Client: The target is a bacterial rubredoxin: MSSAYASASPAAVASEPARWRCPECGWSYDEAQGDRDEGFAPNTRLESFPDDWSCPDCGVRDKRDFERDPEAHTACISNE

The starting antibody Fv is: VH: EVQLQQSGPELVKPGASVKISCKASGYTFTRYAMNWVKQSHGKSLEWIGDIKPYTGRTSYNQKFKARATLTVDKSSSTAYMELRSLTSEDSAVYYCVKFNRRYTPEQFNPVWGTGTTVTVSS VL: DIVMTQSPASLAVSLGQRATISCRASKSLTYRGFNLLHWYQQKPGQPPKLLIYLASNPASGVPVRFSGSGSGTDFTLNIHPVEEEDVATYYCQHLKNRKATFGSGTKLEIK

Folding the sequences together gives this model.
Amino acid sequence: MSSAYASASPAAVASEPARWRCPECGWSYDEAQGDRDEGFAPNTRLESFPDDWSCPDCGVRDKRDFERDPEAHTACISNE
Amino acid sequence: EVQLQQSGPELVKPGASVKISCKASGYTFTRYAMNWVKQSHGKSLEWIGDIKPYTGRTSYNQKFKARATLTVDKSSSTAYMELRSLTSEDSAVYYCVKFNRRYTPEQFNPVWGTGTTVTVSS
Amino acid sequence: DIVMTQSPASLAVSLGQRATISCRASKSLTYRGFNLLHWYQQKPGQPPKLLIYLASNPASGVPVRFSGSGSGTDFTLNIHPVEEEDVATYYCQHLKNRKATFGSGTKLEIK
């Protein structure tokens, strides 16, 4: 059941988790934290989202539209 | 004021197709998904699918995926739903609906279209 | 996929009394602290009209006799006191991530 031992290439694993935001509405995704309500475990990369996934807030942008947020280490404070 | 004006009633034969229009006004058309909902003669509401006007991407209820096609014309702020291979079970009122973008209390104001009655008869 | 079970299918209530309509979801509708469940009223020949959003928030212009409660999977619409103009069909609705799911409806009549 667990896929935890499956690993990406060394380069992909070496990159720091990023924070992303929807350019339309500002909804953000922090890869380090994942998103329980969307069904993404911690450390799930945005690029691994399903191709038919869309921004859960606005519904008009998909993962290809999301922009990297330079403030990766403080991502969770804004919504809590 | 946000308005969704739908095309008029349709009377069609079994096996034919119908294409319904929904002209949007009062908001930025590309910033909201457009949804389509079927209501069979005063009965339950069924979501058909949606379209994101910015990208043209669609999602469909599996029940309708083989027979429905959602499109938009961004220049006229108009959404379209085509339904093919009609049977008498497709006789219904069809609505376009603009649901809310965000999950915050102050911004929940869905807008329903005027409705388009489709009657499929031999 | 989320299944929405609405009950009862029809309800007859005396003027001035309470009508209680239930909606149950097969999975929790909680998302980021919000319950993504809405209630609509539909009168014949009209599109549905929003009554309650996010489980408990009345829409603009909705009389205080309409109230919503519940969380997670179990939700309730209350109408008290019932008035003649409340004769309509009521639907619960869940909407998340491009999918809308509706309850089967509850037809309210005056006894």
């Amino acid at each position: 059941m667990s896929s935890a031992y499956a690993s990406a290439s060394p380069a992909a694993v070496a990159s720091e988790p990023a924070r992303w935001r929807c350019p339309e509405c500002g909804w953000s995704y922090d890869e380090a934290q994942g998103d329980r309500d969307e069904g993404f475990a911690p450390n799930t990369r945005l690029e691994s989202f399903p191709d038919d996934w869309s921004c859960p807030d606005c519904g008009v942008r998909d993962k290809r539209d999301f922009e990297r947020d330079p403030e990766a280490h403080t991502a969770c404070i804004s919504n809590e | 004021e946000v308005q969704l004006q739908q095309s008029g009633p349709e009377l069609v034969k079994p096996g034919a197709s119908v294409k319904i229009s929904c002209k949007a006004s009062g908001y930025t058309f590309t910033r909201y998904a457009m949804n389509w909902v079927k209501q069979s003669h005063g009965k339950s509401l069924e979501w058909i699918g949606d379209i994101k006007p910015y990208t043209g991407r669609t999602s469909y209820n599996q029940k309708f995926k083989a027979r429905a096609t959602l499109t938009v014309d961004k220049s006229s702020s108009t959404a379209y739903m085509e339904l093919r291979s009609l049977t008498s079970e497709d006789s219904a009122v069809y609505y376009c609906v603009k649901f809310n973008r965000r999950y915050t209390p102050e911004q929940f104001n869905p807008v329903w279209g005027t409705g388009t009655t489709v009657t499929v008869s031999s | 996929d989320i299944v929405m079970t609405q009950s009862p299918a029809s309800l007859a209530v005396s003027l001035g009394q309470r009508a209680t309509i239930s909606c149950r979801a097969s999975k929790s509708l909680t998302y980021r602290g919000f319950n993504l469940l809405h209630w609509y009223q539909q009168k014949p020949g009209q599109p549905p009209k929003l009554l309650i959003y996010l489980a408990s928030n009345p829409a603009s212009g909705v009389p205080v006799r309409f109230s919503g409660s519940g969380s997670g999977t179990d939700f309730t619409l209350n109408i008290h006191p019932v008035e003649e103009e409340d004769v309509a069909t009521y639907y619960c609705q869940h909407l998340k991530n491009r999918k809308a799911t509706f309850g089967s409806g509850t037809k309210l009549e005056i006894k």

Consultant: All structures and binding effects here are computed rather than measured, so they may be mistaken.

Client: Numbering each chain sequentially, what do heavy-chain K52Q, R57Q and R101L do?

Consultant: This mutant underperforms badly in silico, so the start remains the baseline. Originally, K52 rests against target G59 and V60, while R57 and R101 form salt bridges with target D62 and E24. The mutant has no reliable pose, so its contacts are unknown, but removing positive charges plausibly costs attraction to this acidic surface.

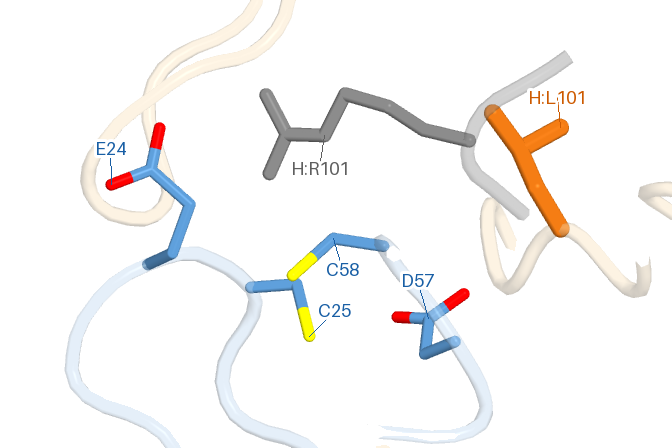
Heavy-chain R101L near target E24, C25, D57 and C58, with the old side chain gray, the new one orange and the target blue. Only one of the repeated predictions is pictured each time, with dashes for its possible hydrogen bonds; some don't hold up in repeat predictions, and the text doesn't count them.

Client: What about heavy-chain Y32F with light-chain R32I and K96R?

Consultant: Computed binding drops sharply, and the baseline stands. There, Y32 only grazes target V60, and K96 hydrogen-bonds to the backbone of target D37. Light-chain R32 lies against target W27 and pairs with D35, a polar interaction isoleucine cannot supply. Without a dependable model, that is only a possible cause.

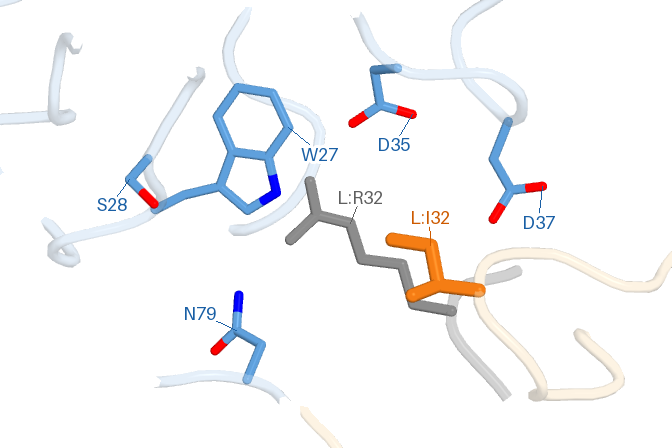
Light-chain R32I, overlaid on the baseline pose, near target W27, D35 and D37.

Client: And heavy-chain A33L plus light-chain R98H?

Consultant: The pair is predicted to be beneficial and becomes the baseline. In CDR-H1, leucine reaches target G59 and V60, which alanine hardly meets. In CDR-L3, histidine replaces a loosely engaged arginine, settles against target G59 and hydrogen-bonds to the C55 and P56 backbone. Heavy-chain R101 switches its salt bridge from target E24 to D57, and R102 from D57 to E38, while light-chain K96 loses its hydrogen bond. A closer fit probably helps, though neither swap is isolated.

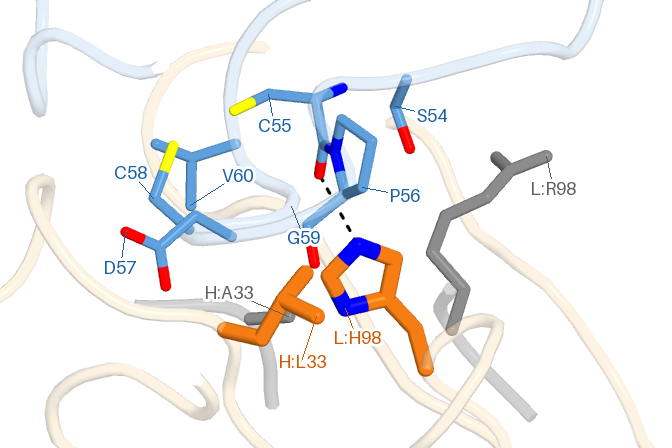
Light-chain R98H and heavy-chain A33L beside the target stretch from S54 to V60.

Client: How does heavy-chain R57K fare with light-chain R32V and H98Y?

Consultant: Predicted affinity decreases steeply, so none is kept. No trustworthy pose emerges. Lysine retains the charge R57 offers target D62 but has less reach, valine cannot pair with target D35, and tyrosine may be too large for histidine's place by target G59. Any of these could matter.

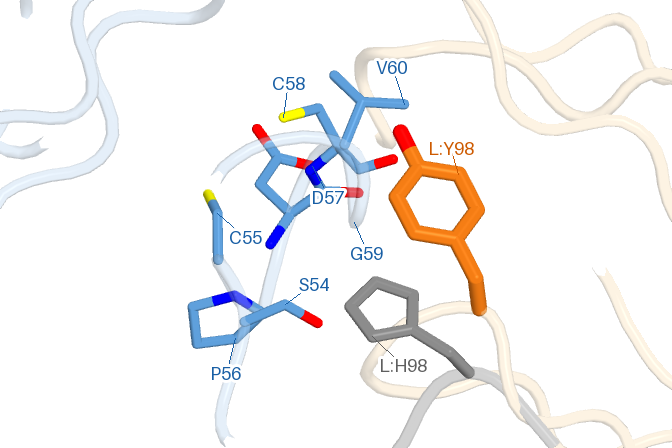
Light-chain H98Y, overlaid on the baseline pose, near target C55, P56 and G59.

Client: Suppose heavy-chain R57K comes with heavy-chain K52L and light-chain T30Q?

Consultant: That combination is predicted to be strongly deleterious, and the baseline holds. T30 merely brushes target D37, whereas in CDR-H2, K52 contacts target V60 and R57 pairs with D62. The mutant cannot be placed with confidence, but the recurrence of R57K hints that charge alone may not replace arginine.

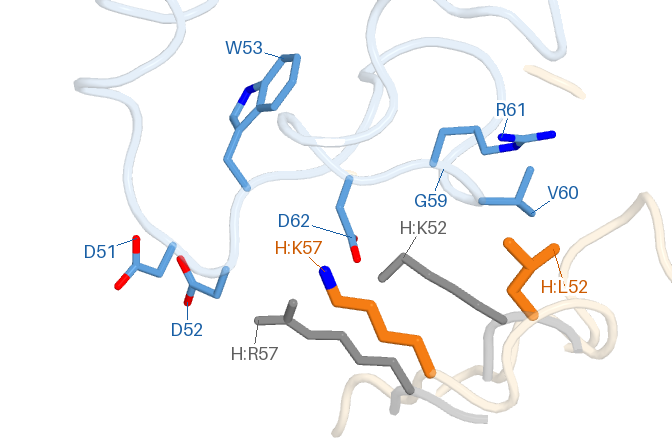
Heavy-chain K52L and R57K, overlaid on the baseline pose, near target V60, R61 and D62.

Client: What happens with heavy-chain K52R and R102H, plus light-chain R32S?

Consultant: Computed binding goes down, leaving the baseline unchanged. R52 keeps the contact with target V60 and adds a salt bridge to D62. However, H102 in CDR-H3 gives up arginine's bridge to target E38 and its hold on P56 and D57, while S32 loses target W27 and D35. The pose shifts, and light-chain H98 trades its backbone bonds for one to target S54. The losses seem to outweigh the gains.

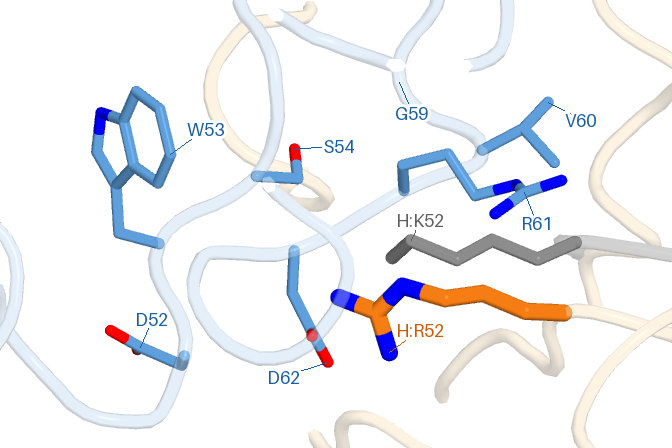
Heavy-chain K52R near target G59, V60, R61 and D62.

Client: What of heavy-chain R102W with light-chain Y31F and R32H?

Consultant: This mutant outperforms the baseline in silico and replaces it. W102 gives up the salt bridge to target E38 but keeps the hydrogen bonds to P56 and D57 and reaches W27. In CDR-L1, F31 extends its contacts from target D37 and E38 to W27 and P56. H32 stays against target W27 and hydrogen-bonds to D35 in place of the salt bridge. Heavy-chain Y103 also meets target W27, and light-chain K96 pairs with E38, although H98 loses its backbone bonds. Aromatic rings gathering around the target's tryptophan and proline plausibly explain the gain.

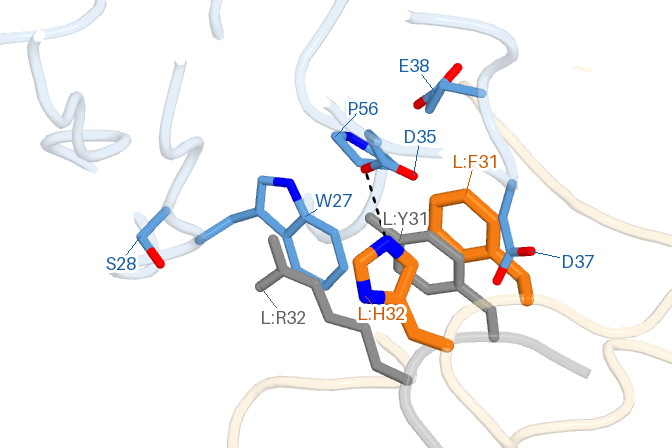
Light-chain Y31F and R32H near target W27, D35, D37, E38 and P56.

Client: How about heavy-chain R31Y and R101P with light-chain N97A?

Consultant: Predicted affinity falls a long way, and the swaps are dropped. In this baseline both arginines pair with target E24, and R101 also lies along C25, D57 and C58. N97 is peripheral. There is no credible mutant pose, but both charges are gone and proline may distort CDR-H3.

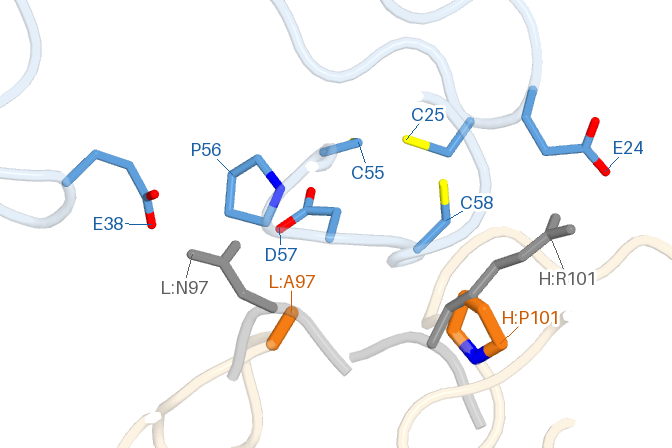
Heavy-chain R101P and light-chain N97A near target E24, C25, E38, P56, D57 and C58.

Client: And heavy-chain L33I and R57Q with light-chain F31W?

Consultant: They underperform severely in silico, so the baseline stays. R57 now bridges to target D62 and D65, which neutral glutamine cannot do. Isoleucine's branching could disturb the fit at target G59 and V60, and tryptophan could crowd the space by target W27. With no settled pose, these remain guesses.

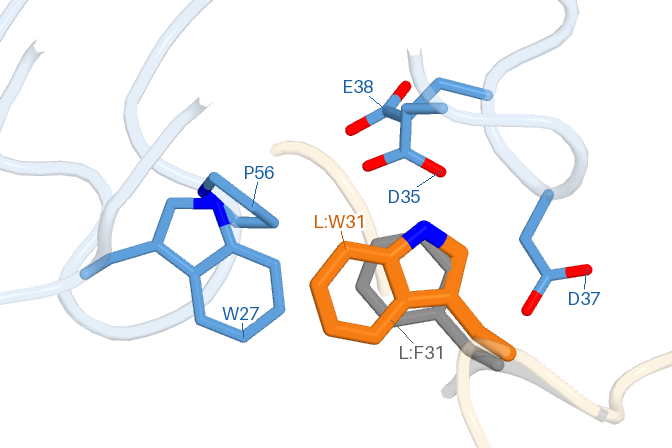
Light-chain F31W, overlaid on the baseline pose, near target W27, D37, E38 and P56.

Client: What do heavy-chain R101L and light-chain K96R give?

Consultant: Computed binding goes far down, and neither is retained. The old residues form salt bridges with target E24 and E38, respectively, and the new contacts cannot be determined. K96R preserves charge while R101L removes it, making the latter the likelier cause, though both have appeared in poorly scoring mutants before.

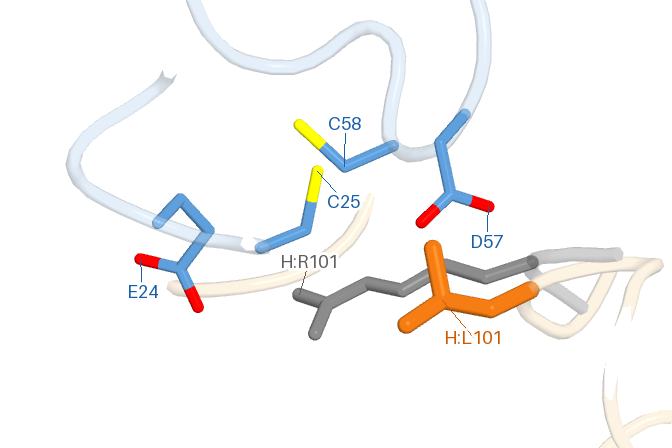
Heavy-chain R101L, overlaid on the baseline pose, near target E24, C25, D57 and C58.

Client: What about heavy-chain R31Y and Y103Q with light-chain N97L?

Consultant: The predicted effect is highly deleterious, so the baseline is unchanged. R31Y removes a salt bridge to target E24, and Y103Q removes a ring lying against target W27 and D57. N97 has only glancing contacts to lose. The mutant's placement is too uncertain to separate these effects.

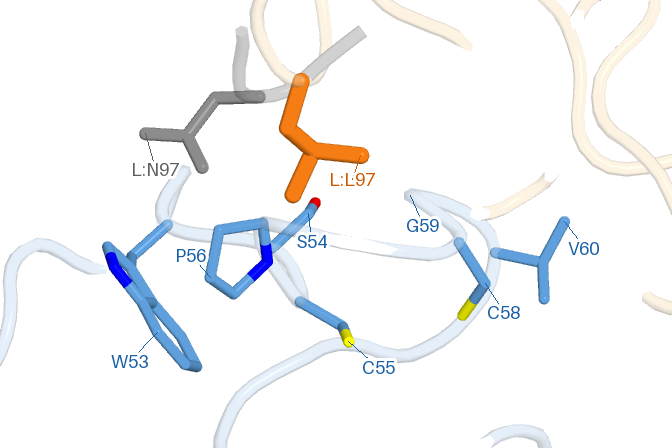
Light-chain N97L, overlaid on the baseline pose, near target S54, C55, P56 and G59.

Client: How do heavy-chain R31S, T55S and F99V fare?

Consultant: Predicted affinity increases, making this the baseline. Serine 31 hydrogen-bonds to target E24 instead of forming a salt bridge, so a positive charge appears dispensable there. Positions 55 and 99 have no consistent target contact before or after. Heavy-chain L33 loses target V60, and light-chain K96 loses its bridge to E38. The contacts do not explain the improvement.

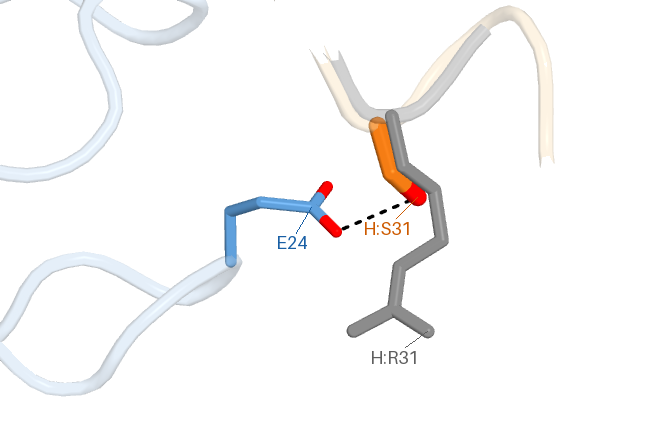
Heavy-chain R31S beside target E24.

Client: And heavy-chain Y103M with light-chain F31L and N97I?

Consultant: This mutant underperforms in silico and is set aside. M103 preserves tyrosine's contacts and adds target P56, while I97 gains target P56 and G59. But L31 retains only target D37, losing W27, E38 and P56. Light-chain H32 gains a hydrogen bond to target E38, yet it and heavy-chain W102 both leave W27, and heavy-chain L33 leaves G59. Loosening of the aromatic cluster is the likely cost.

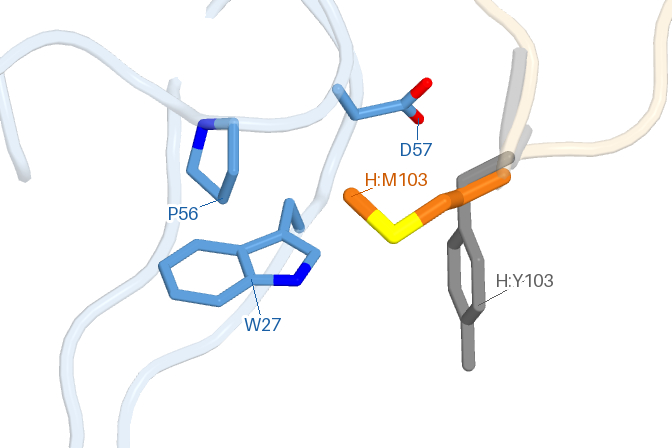
Heavy-chain Y103M near target W27, P56 and D57.

Client: What happens with heavy-chain S31K and R57H?

Consultant: Computed binding plunges, and the baseline remains. Lysine replaces the serine bonded to target E24, though the starting arginine shows that a long, positive residue can fit. Histidine is shorter than R57 and mostly uncharged, so it probably cannot maintain the bridges to target D62 and D65. No reliable pose is available to confirm this.

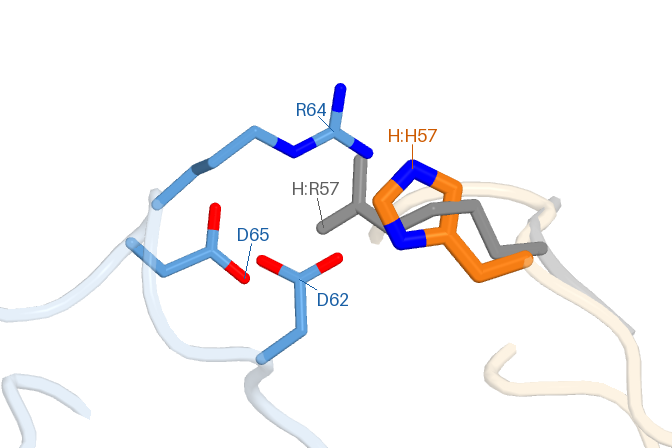
Heavy-chain R57H near target D62, R64 and D65.

Client: What about heavy-chain Y54D, Y103T and T104Y?

Consultant: They are predicted to be very deleterious, and none carries forward. In the baseline, Y54 rests on target R61, Y103 lies against target W27 and D57, and T104 hydrogen-bonds to D57. The mutant's geometry is unresolved. Aspartate might pair with R61, but it adds negative charge near an acidic surface, while the other swaps may upset the fit around D57.

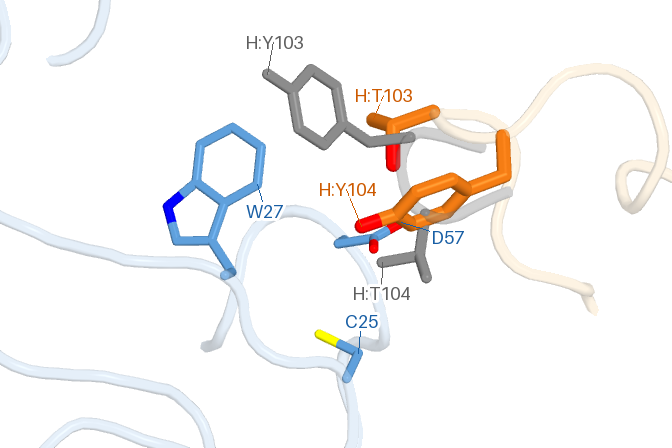
Heavy-chain Y103T and T104Y, overlaid on the baseline pose, near target C25, W27 and D57.

Client: Which design comes out best overall?

Consultant: The one carrying heavy-chain R31S, A33L, T55S, F99V and R102W with light-chain Y31F, R32H and R98H. It far outperforms the start in silico, with a moderately confident predicted interface: VH: EVQLQQSGPELVKPGASVKISCKASGYTFTSYLMNWVKQSHGKSLEWIGDIKPYSGRTSYNQKFKARATLTVDKSSSTAYMELRSLTSEDSAVYYCVKVNRWYTPEQFNPVWGTGTTVTVSS VL: DIVMTQSPASLAVSLGQRATISCRASKSLTFHGFNLLHWYQQKPGQPPKLLIYLASNPASGVPVRFSGSGSGTDFTLNIHPVEEEDVATYYCQHLKNHKATFGSGTKLEIK

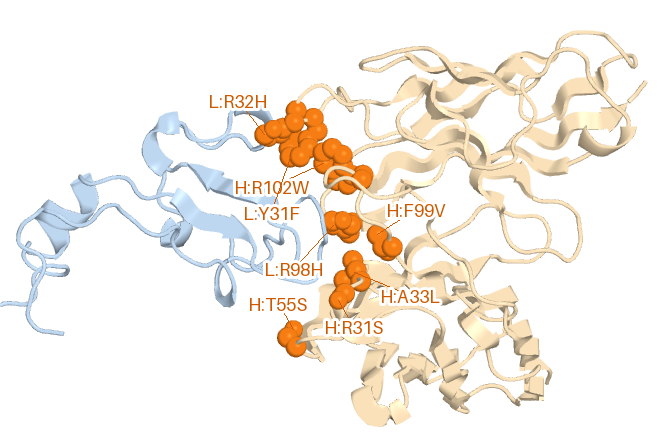
The final complex, with the target pale blue, the binder pale orange and side chains that differ from the start as orange spheres.

Client: So what does this target want from a binder?

Consultant: The predictions favor aromatic residues around target W27 and P56, with positive charges at selected acidic sites. Heavy-chain W102 and Y103 and light-chain F31 and H32 form the cluster, with H32 also hydrogen-bonding to target D35. Heavy-chain positions 102 to 104 hydrogen-bond to target D57.

On either side, they favor heavy-chain R57 for target D62 and D65, and R101 for target E24. Every mutant replacing either fares far worse in silico, although always alongside other swaps. Heavy-chain L33, K52 and Y54 cover target G59 to R61, and a small polar residue suffices at heavy-chain 31.

The predictions argue against replacing those two arginines, shrinking the aromatic cluster, or putting an aliphatic or very small residue at light-chain 32. Because the swaps come in groups, each single-position preference remains an inference.